# Editing a minibinder against a DsrE family protein

A protein surface made of helix, strand and loop poses a mixed chemical problem. Its hydrocarbon side chains can be covered by nonpolar partners, but any polar group that a binder buries gives up water and needs a hydrogen bond in return. The target here, a DsrE family protein from Cryobacterium, offered such a surface to a 66-residue minibinder.

Target sequence: MNAVYGSALQSVPQLLLHVLGSDEASVAAGLQVVRNAHHGFATASTIALVIQGRAVQFLAANSGLGDEINTALALPGVSVVACENSLRSVDLSVHDLGIGVSSTPAAVVFLAQSQLEGWAYVRI

Starting binder: NLEVTEEEIQSVSKEAQVYLRIFENDPMLKSKEKLILFFEKLIDKFPDDPNLQAIAKRLLSYVEAQ

The predicted pose of the binder on its target:
């Protein structure tokens, strides 16, 4: 039973926030939406910010977004997830990611599998 | 075990505390490969924090043994 299709059960919200983009601003906007969603759920929540496209380069350890990424990752239940296919396209690997940034081989597969498990999906 | 205590978190530098909180809070840090990479990066980042070194090496050894 998931909360989307069944009886009104008390459950932890599960939210996918998806950025398919090419610039730093798209990642920064995604990080702000993470904070807004975490605050808006008010209690326990699980939120995965999934970054796809050339924007993944701004998840690298040396990016100017390091503090904003760490602030998001420190929130309970928040993950930041880089698409590994996208990393390769900009000549990066998972070793280049900031500490605590997660990855998945293909963003589309992760997004589909999560939605089949009942996660809500919002494109940013 | 694969946990950190509050005493351990308070024993490291303020910057290192951020990463130990990330470890506690991130639901995606579950696979052996991701955890190894996470702790290896911590060990490399904080060479001058002996308590962080001890904690991260303990957790890395535990993960590698699983």
């Amino acid at each position: 039973m998931n909360a989307v299709y069944g009886s009104a059960l008390q459950s932890v919200p599960q939210l996918l926030l998806h950025v398919l983009g090419s610039d730093e601003a798209s990642v920064a906007a995604g990080l702000q939406v993470v904070r807004n969603a975490h605050h808006g759920f008010a209690t326990a929540s699980t939120i995965a910010l999934v970054i796809q496209g050339r924007a993944v380069q701004f998840l690298a350890a040396n990016s100017g977004l390091g503090d904003e990424i760490n602030t998001a990752l420190a929130l309970p239940g928040v993950s930041v997830v880089a698409c590994e296919n996208s990393l390769r396209s900009v000549d990066l690997s998972v070793h280049d990611l900031g500490i605590g940034v997660s990855s998945t081989p293909a963003a589309v597969v992760f997004l589909a599998q999560s939605q089949l498990e009942g996660w809500a999906y919002v494109r940013i | 075990n694969l946990e950190v205590t509050e005493e351990e978190i308070q024993s490291v530098s303020k910057e290192a505390q951020v990463y130990l909180r990330i470890f506690e809070n991130d639901p995606m840090l579950k696979s052996k490969e991701k955890l190894i990479l996470f702790f290896e990066k911590l060990i490399d980042k904080f060479p001058d924090d002996p308590n962080l070194q001890a904690i991260a090496k303990r957790l890395l050894s535990y993960v590698e043994a699983q």

All structures and binding effects described here came from computation, not measurement.

The binder began with its second helix against the target's Asn70 to Ser79 stretch, and its third against the region from Val94 to Ser103. Below, residues numbered up to 45 are the binder's, and higher numbers are the target's. Each step edited the best design so far, the incumbent, and was judged against it.

## Step 1: phenylalanine in place of Tyr19, valine in place of Lys45

The binder's Tyr19 hydrogen-bonded to the target's Asn70, and both it and Lys45 rested on Ile99. With these edits, the binder's predicted hold loosened greatly. No reliable bound arrangement emerged. Phenylalanine lacks tyrosine's hydroxyl and valine has little reach, so either edit could have been responsible.

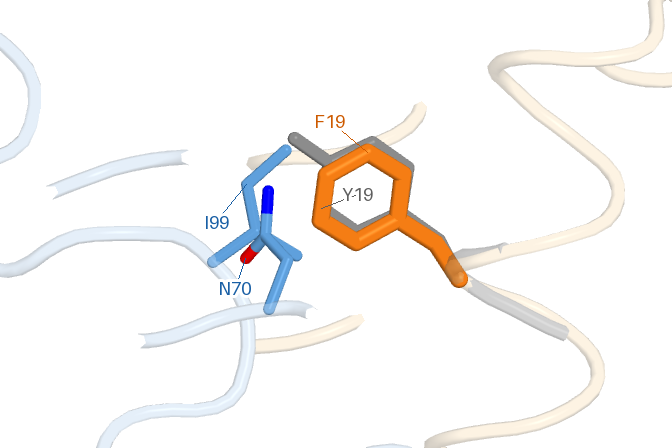
Phenylalanine in place of Tyr19, near Asn70 and Ile99; in close-ups the old side chain is gray, the new one orange and target residues blue. Only one of the repeated predictions is pictured each time, with dashes for its possible hydrogen bonds; the text counts only contacts that most of the models share.

## Step 2: histidine in place of Asn25, alanine in place of Leu37

Asn25 hydrogen-bonded to the backbone of the target's Ala74 and Gly77 and lay against Leu75 and Pro76, while Leu37 covered Val94 and His95. For this variant, predicted affinity fell steeply. Its placement was uncertain, leaving a poorly fitting ring and lost nonpolar cover as possible causes.

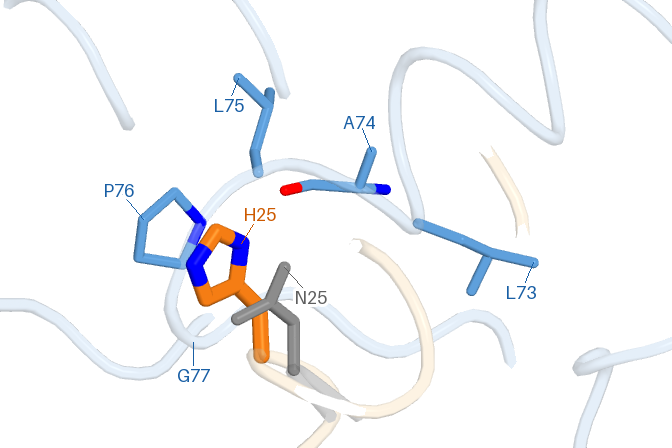
Histidine in place of Asn25, beside target residues Leu73 to Gly77.

## Step 3: methionine in place of Lys41

Lys41 hydrogen-bonded to the backbone of the target's Val94 and Leu97 and lay along His95 and Ile99. Under this edit, modelled binding was far worse. The binder found no convincing position. Methionine is similarly long and flexible but cannot donate hydrogen bonds to backbone carbonyls, suggesting that lysine's charged tip mattered.

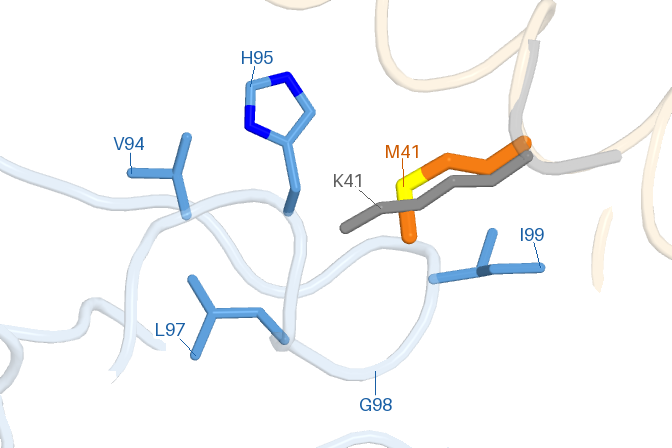
Methionine in place of Lys41, near Val94, Leu97 and Ile99.

## Step 4: asparagine in place of Asp26

Asp26 touched and hydrogen-bonded to the target's Ser79. The binder with asparagine was expected to bind more avidly than the incumbent, and replaced it. Asn26 bonded to the backbone of Gly100 instead, while Pro27 picked up Ser79. A neutral amide both donates and accepts hydrogen bonds and costs less to bury than a carboxylate, which may explain the gain.

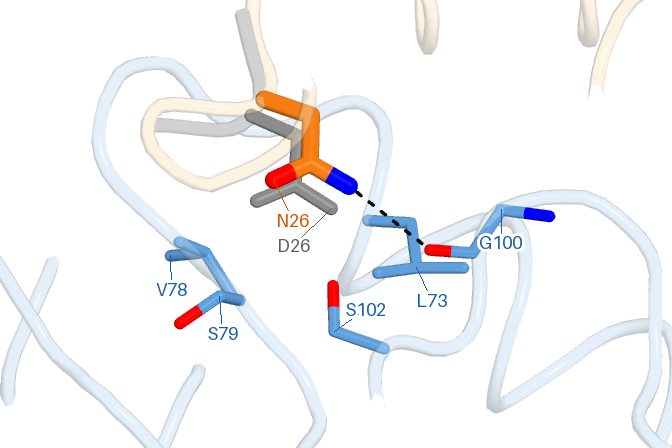
Asparagine in place of Asp26, near Ser79 and Gly100.

## Step 5: valine in place of Met28, alanine in place of Leu42

Met28 reached the target's Ser79, Val81, Ser102 and Phe110, whereas Leu42 only grazed Ile99. In the model, this variant behaved as a badly compromised binder. Val28 touched Gly100 and Ser102, Ala42 made no lasting contact, and the binder shifted. Despite new contacts elsewhere, Tyr19 lost Asn70 and Ile99. The shorter side chains may have stopped supporting the earlier arrangement.

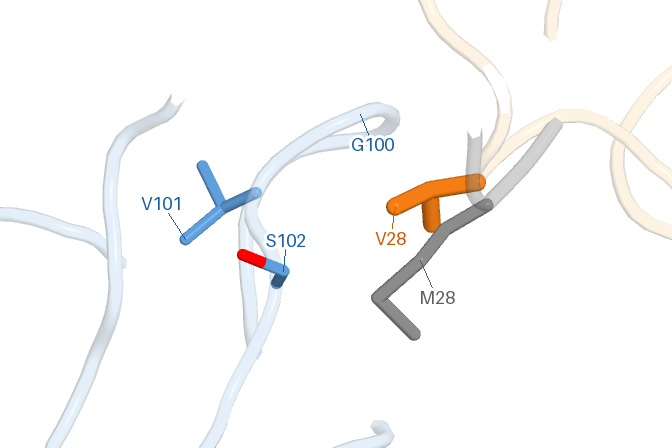
Valine in place of Met28, near Gly100 and Ser102, with the old binder laid onto the new pose.

## Step 6: glutamine in place of Leu37, isoleucine in place of Lys41

Leu37 now only brushed the target's Val94 and His95, while Lys41 retained its backbone bonds. With this pair, the computed hold loosened sharply. No dependable complex was obtained. Isoleucine, like methionine, cannot supply those bonds, though glutamine may also have contributed.

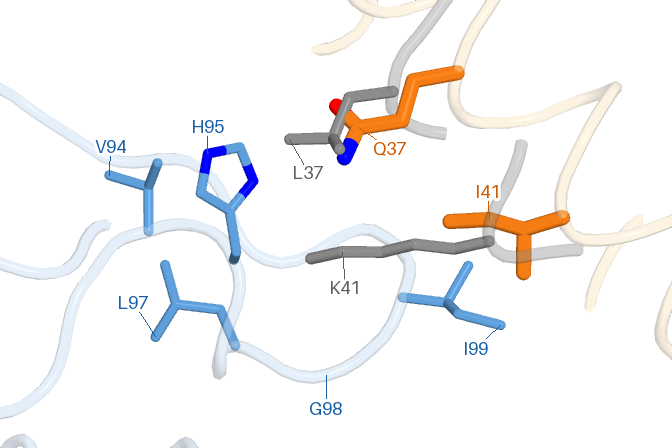
Glutamine in place of Leu37 and isoleucine in place of Lys41, near Val94, His95 and Leu97.

## Step 7: serine in place of Met28, leucine in place of Lys34

Met28 spanned its patch around the target's Val81 and Phe110, and Lys34 lightly touched Ser103. Predicted affinity for the target fell far below the incumbent's. The model could not place the binder with confidence. Small, polar serine would probably leave that patch uncovered, but its effect could not be separated from leucine's.

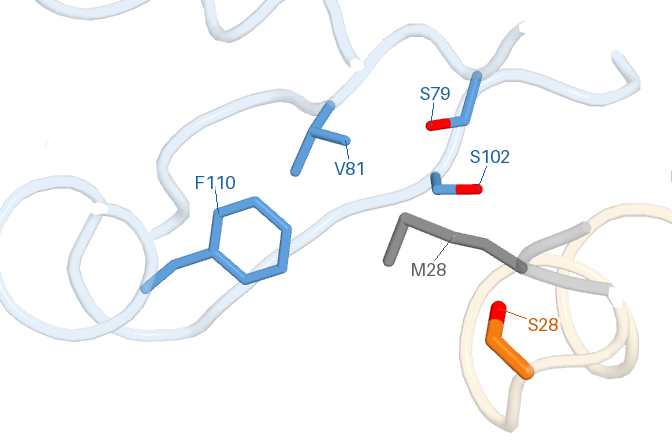
Serine in place of Met28, near Val81 and Phe110, with the variant laid onto the earlier design's pose.

## Step 8: serine in place of Asn26, phenylalanine in place of Lys41

Both original residues bonded to the target's backbone, Asn26 at Gly100 and Lys41 at Val94 and Leu97. Under these edits, predicted binding was much worse. Ser26 scarcely reached Gly100, and Phe41 kept only Ile99. The binder moved, gaining a contact between Arg21 and Ala74 but losing those with Gly77. Removing hydrogen bonds from both helices probably unseated it.

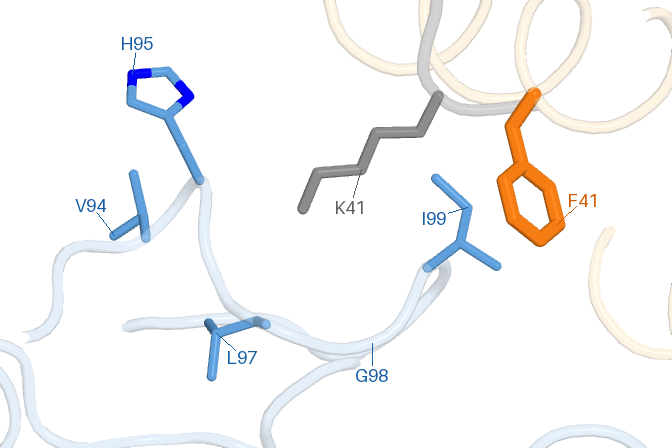
Phenylalanine in place of Lys41, near Val94, Leu97 and Ile99.

## Step 9: asparagine in place of Val18, phenylalanine in place of Asn25

Val18 leaned on the target's Asn70, and Asn25 lay along Ala74 to Gly77. The edited binder was expected to bind far less avidly than the incumbent. Asn18 made only glancing contacts. Phe25 kept Pro76 and the main-chain bond to Gly77 but lost Ala74 and Leu75. Weaker contact at both positions may account for the decline.

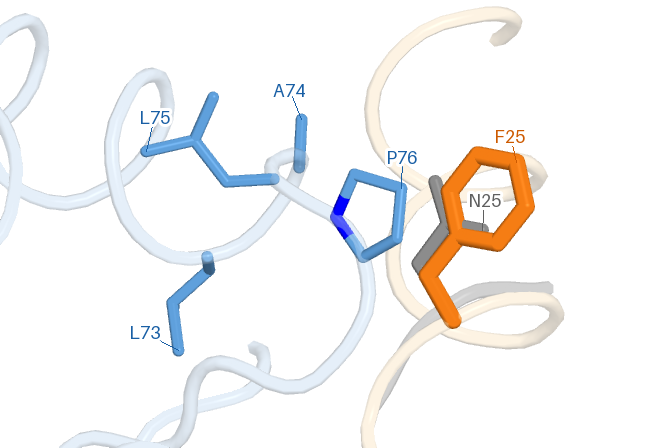
Phenylalanine in place of Asn25, beside Leu73 to Pro76.

## Step 10: asparagine in place of Tyr19, arginine in place of Lys41

Tyr19 bridged the target's Asn70 and Ile99, and Lys41 linked Val94 and Leu97. This variant behaved, in prediction, as a severely compromised binder. Asn19 hardly reached Ile99 and lost Asn70. Arg41 kept Leu97 and Ile99 but not Val94 or His95, and Leu42 settled onto Ile99. Retaining the positive charge was not enough, although losing the aromatic ring could equally explain the result.

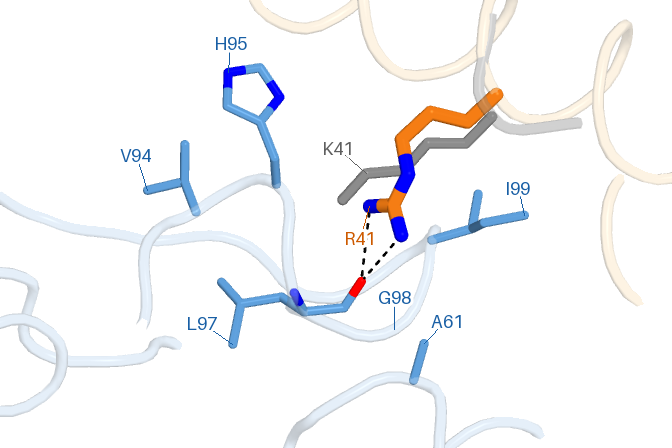
Arginine in place of Lys41, near Val94, His95, Leu97 and Ile99.

## Step 11: alanine in place of Asn25, glutamine in place of Pro27

Asn25 followed the target's Ala74 to Gly77 turn, and Pro27 sat against Gly77 and Ser79. With these edits, the predicted hold tightened, and the variant became the incumbent. Ala25 touched only Ala74, Gln27 had no persistent partner, and Lys34 gained a hydrogen bond to Ser102. These contacts do not readily explain the gain. Removing proline may have relaxed the binder's backbone, but neither edit was tested alone.

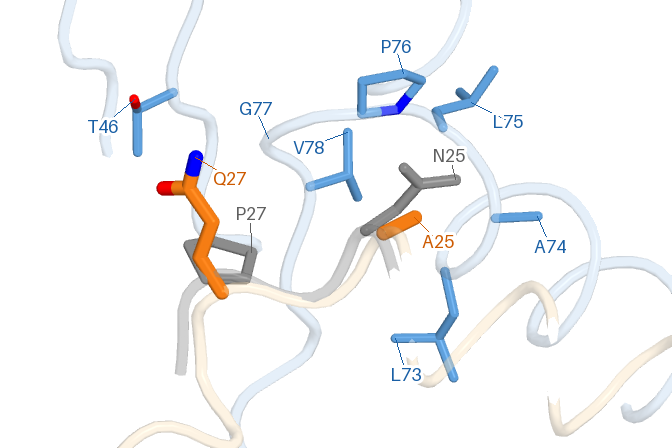
Alanine in place of Asn25 and glutamine in place of Pro27, near Ala74, Pro76 and Gly77.

## Step 12: leucine in place of Met28, glutamate in place of Lys45

Met28 by now touched only the target's Ser79, while Lys45 still lay on Ile99. For this variant, computed affinity fell markedly. Leu28 made no consistent contact, though Glu45 kept Ile99. Lys34 lost its bond to Ser102, and Leu37 lost His95. Either the branched side chain or the reversed charge might have disturbed the third helix's fit.

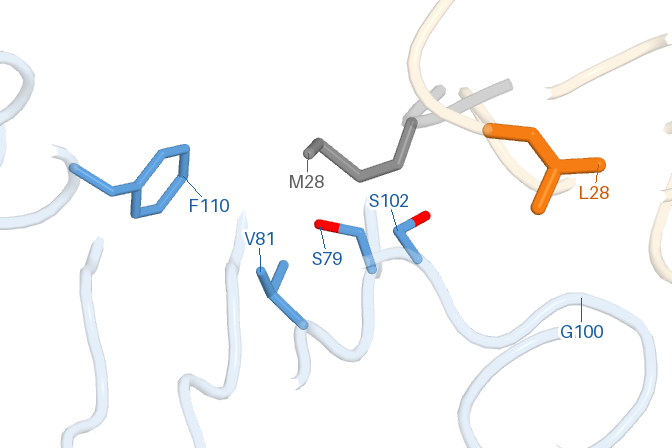
Leucine in place of Met28, near Ser79, Val81 and Phe110.

## Step 13: isoleucine in place of Lys41

Lys41 still joined the backbone of the target's Val94 and Leu97 and touched His95 and Ile99. Under this lone edit, predicted binding was far worse. No trustworthy complex resulted. Isoleucine was thus damaging without the glutamine of step 6, consistent with a need for a hydrogen-bond donor here.

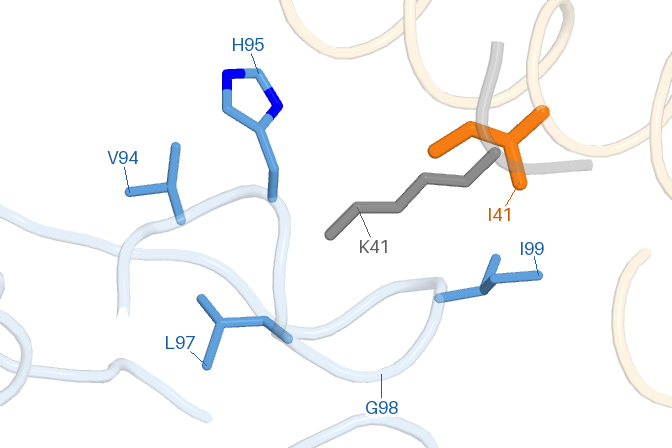
Isoleucine in place of Lys41, near Val94, Leu97 and Ile99.

## Step 14: arginine in place of Ala25

Ala25 touched just the target's Ala74. The binder with arginine was predicted to bind much less avidly than the incumbent. Arg25 bonded to the Ala74 backbone and met Pro76, but Lys34 lost its bond to Ser102. In this background, a local gain apparently came at a cost elsewhere.

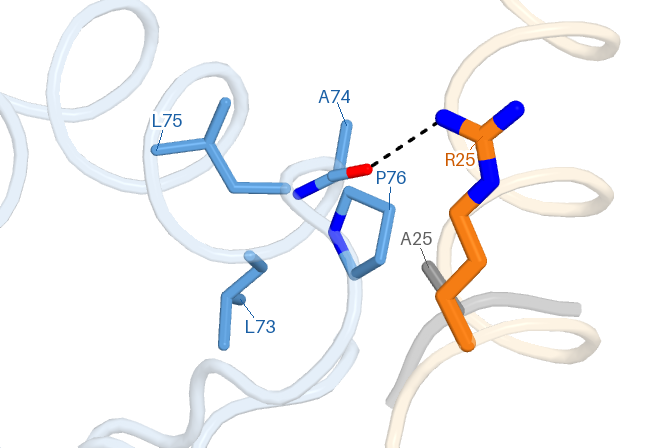
Arginine in place of Ala25, beside Leu73 to Pro76.

## Step 15: arginine in place of Ile22

Ile22 nestled against the target's Asn70, Leu73 and Ala74. The arginine variant behaved in the model as a heavily compromised binder. Its position on the target was unresolved. A long, charged side chain probably suited this compact, largely nonpolar spot poorly.

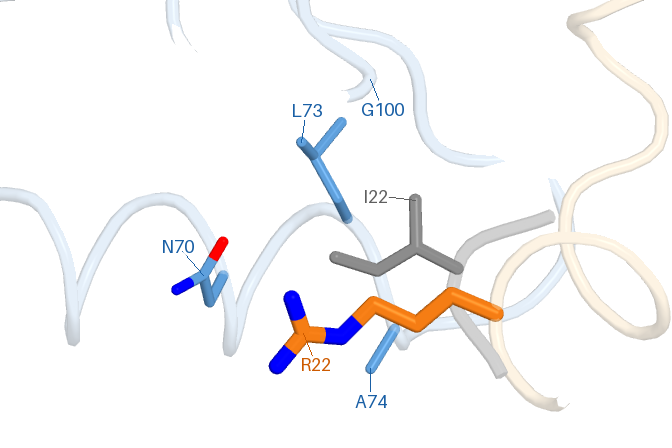
Arginine in place of Ile22, near Asn70, Leu73 and Ala74.

## Step 16: valine in place of Ile22

The incumbent's Ile22 had those same partners on the target's helix. With valine, the predicted hold loosened, though less drastically than with arginine. Val22 retained only Leu73. Valine is one carbon smaller, so the site appeared to reward fit as well as nonpolar character.

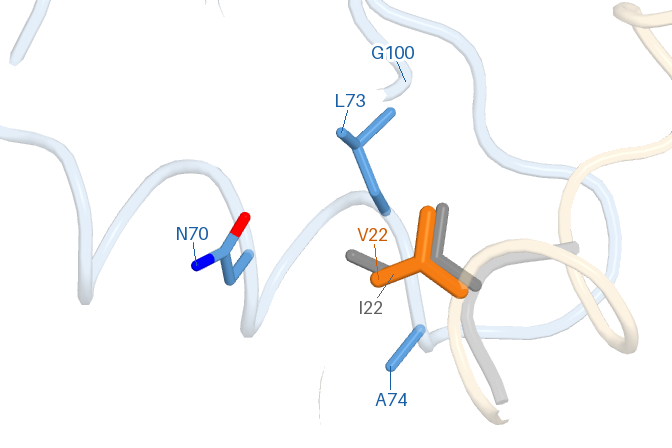
Valine in place of Ile22, near Asn70, Leu73 and Ala74.

## Step 17: arginine in place of Ala25, aspartate in place of Lys34

Ala25 rested on the target's Ala74, and Lys34 hydrogen-bonded to Ser102 and the Ser103 backbone. For this variant, predicted affinity rose, making it the incumbent. Arg25 bonded to the Ala74 backbone, and Asp34 touched and bonded to Ser102. Asn26 gained backbone bonds to Leu73 and Leu75 and contact with Pro76.

Only Asp34 distinguished this design from step 14, so it made the difference when Arg25 was present. A carboxylate is a good acceptor for a serine hydroxyl, and may have preserved that link where lysine could not. Aspartate was never tested without Arg25.

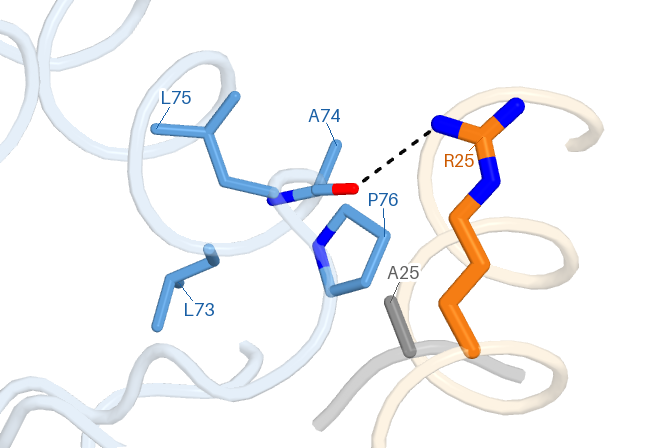
Arginine in place of Ala25, with target residues Leu73 to Pro76.

## Step 18: threonine in place of Tyr19, methionine in place of Lys41

Tyr19 still bonded to the target's Asn70, Lys41 bonded to Val94 and Leu97, and both touched Ile99. Under these edits, modelled binding was far worse. No credible bound structure emerged. Methionine had already been harmful alone in an earlier background, so threonine's share remained unknown.

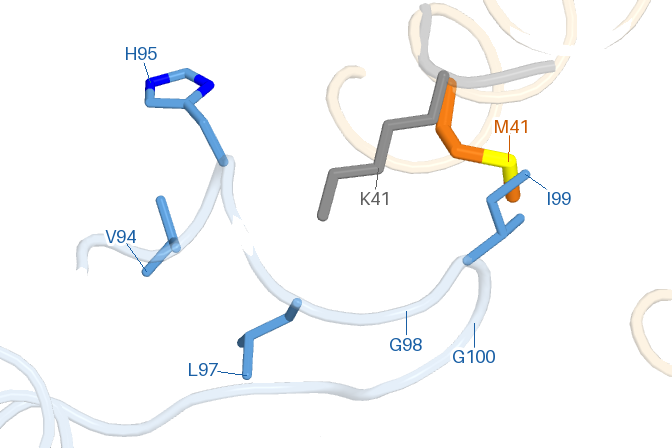
Methionine in place of Lys41, near Val94, Leu97 and Ile99, with the variant laid onto the earlier design's pose.

## The resulting design

The best design overall came from step 17. It carried arginine in place of Asn25, asparagine in place of Asp26, glutamine in place of Pro27 and aspartate in place of Lys34. It was predicted to bind far better than the starting design, with a confidently modelled interface.

Final binder: NLEVTEEEIQSVSKEAQVYLRIFERNQMLKSKEDLILFFEKLIDKFPDDPNLQAIAKRLLSYVEAQ

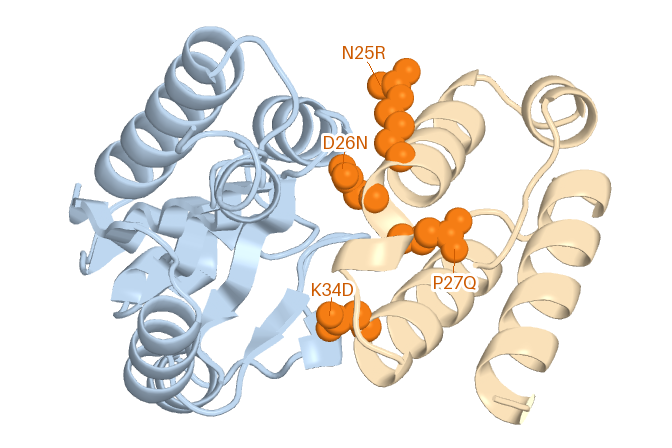
The whole final complex, with the target pale blue, the binder pale orange and side chains that differ from the start as orange spheres.

## What this target wants from a binder

The predictions favored nonpolar cover flanked by well-placed hydrogen bonds, many to the target's backbone. The clearest preferences were for the binder's Lys41, reaching the backbone of Val94 and Leu97, and Ile22, fitted against Asn70, Leu73 and Ala74. Tyr19 bridged Asn70 and Ile99, with Phe38, Leu42 and Lys45 further covering Ile99. Replacing Tyr19 or Met28 always fared poorly, but only in paired edits, so the case for keeping them was weaker.

Along the target's Leu73 to Gly77 turn, the models favored a neutral amide at binder position 26. They favored Arg25 only alongside Asp34, an acceptor for the target's Ser102. They argued against nonpolar replacements for Lys41, against shrinking or charging Ile22, and against judging an edit by its new contacts without checking what the rest of the interface lost.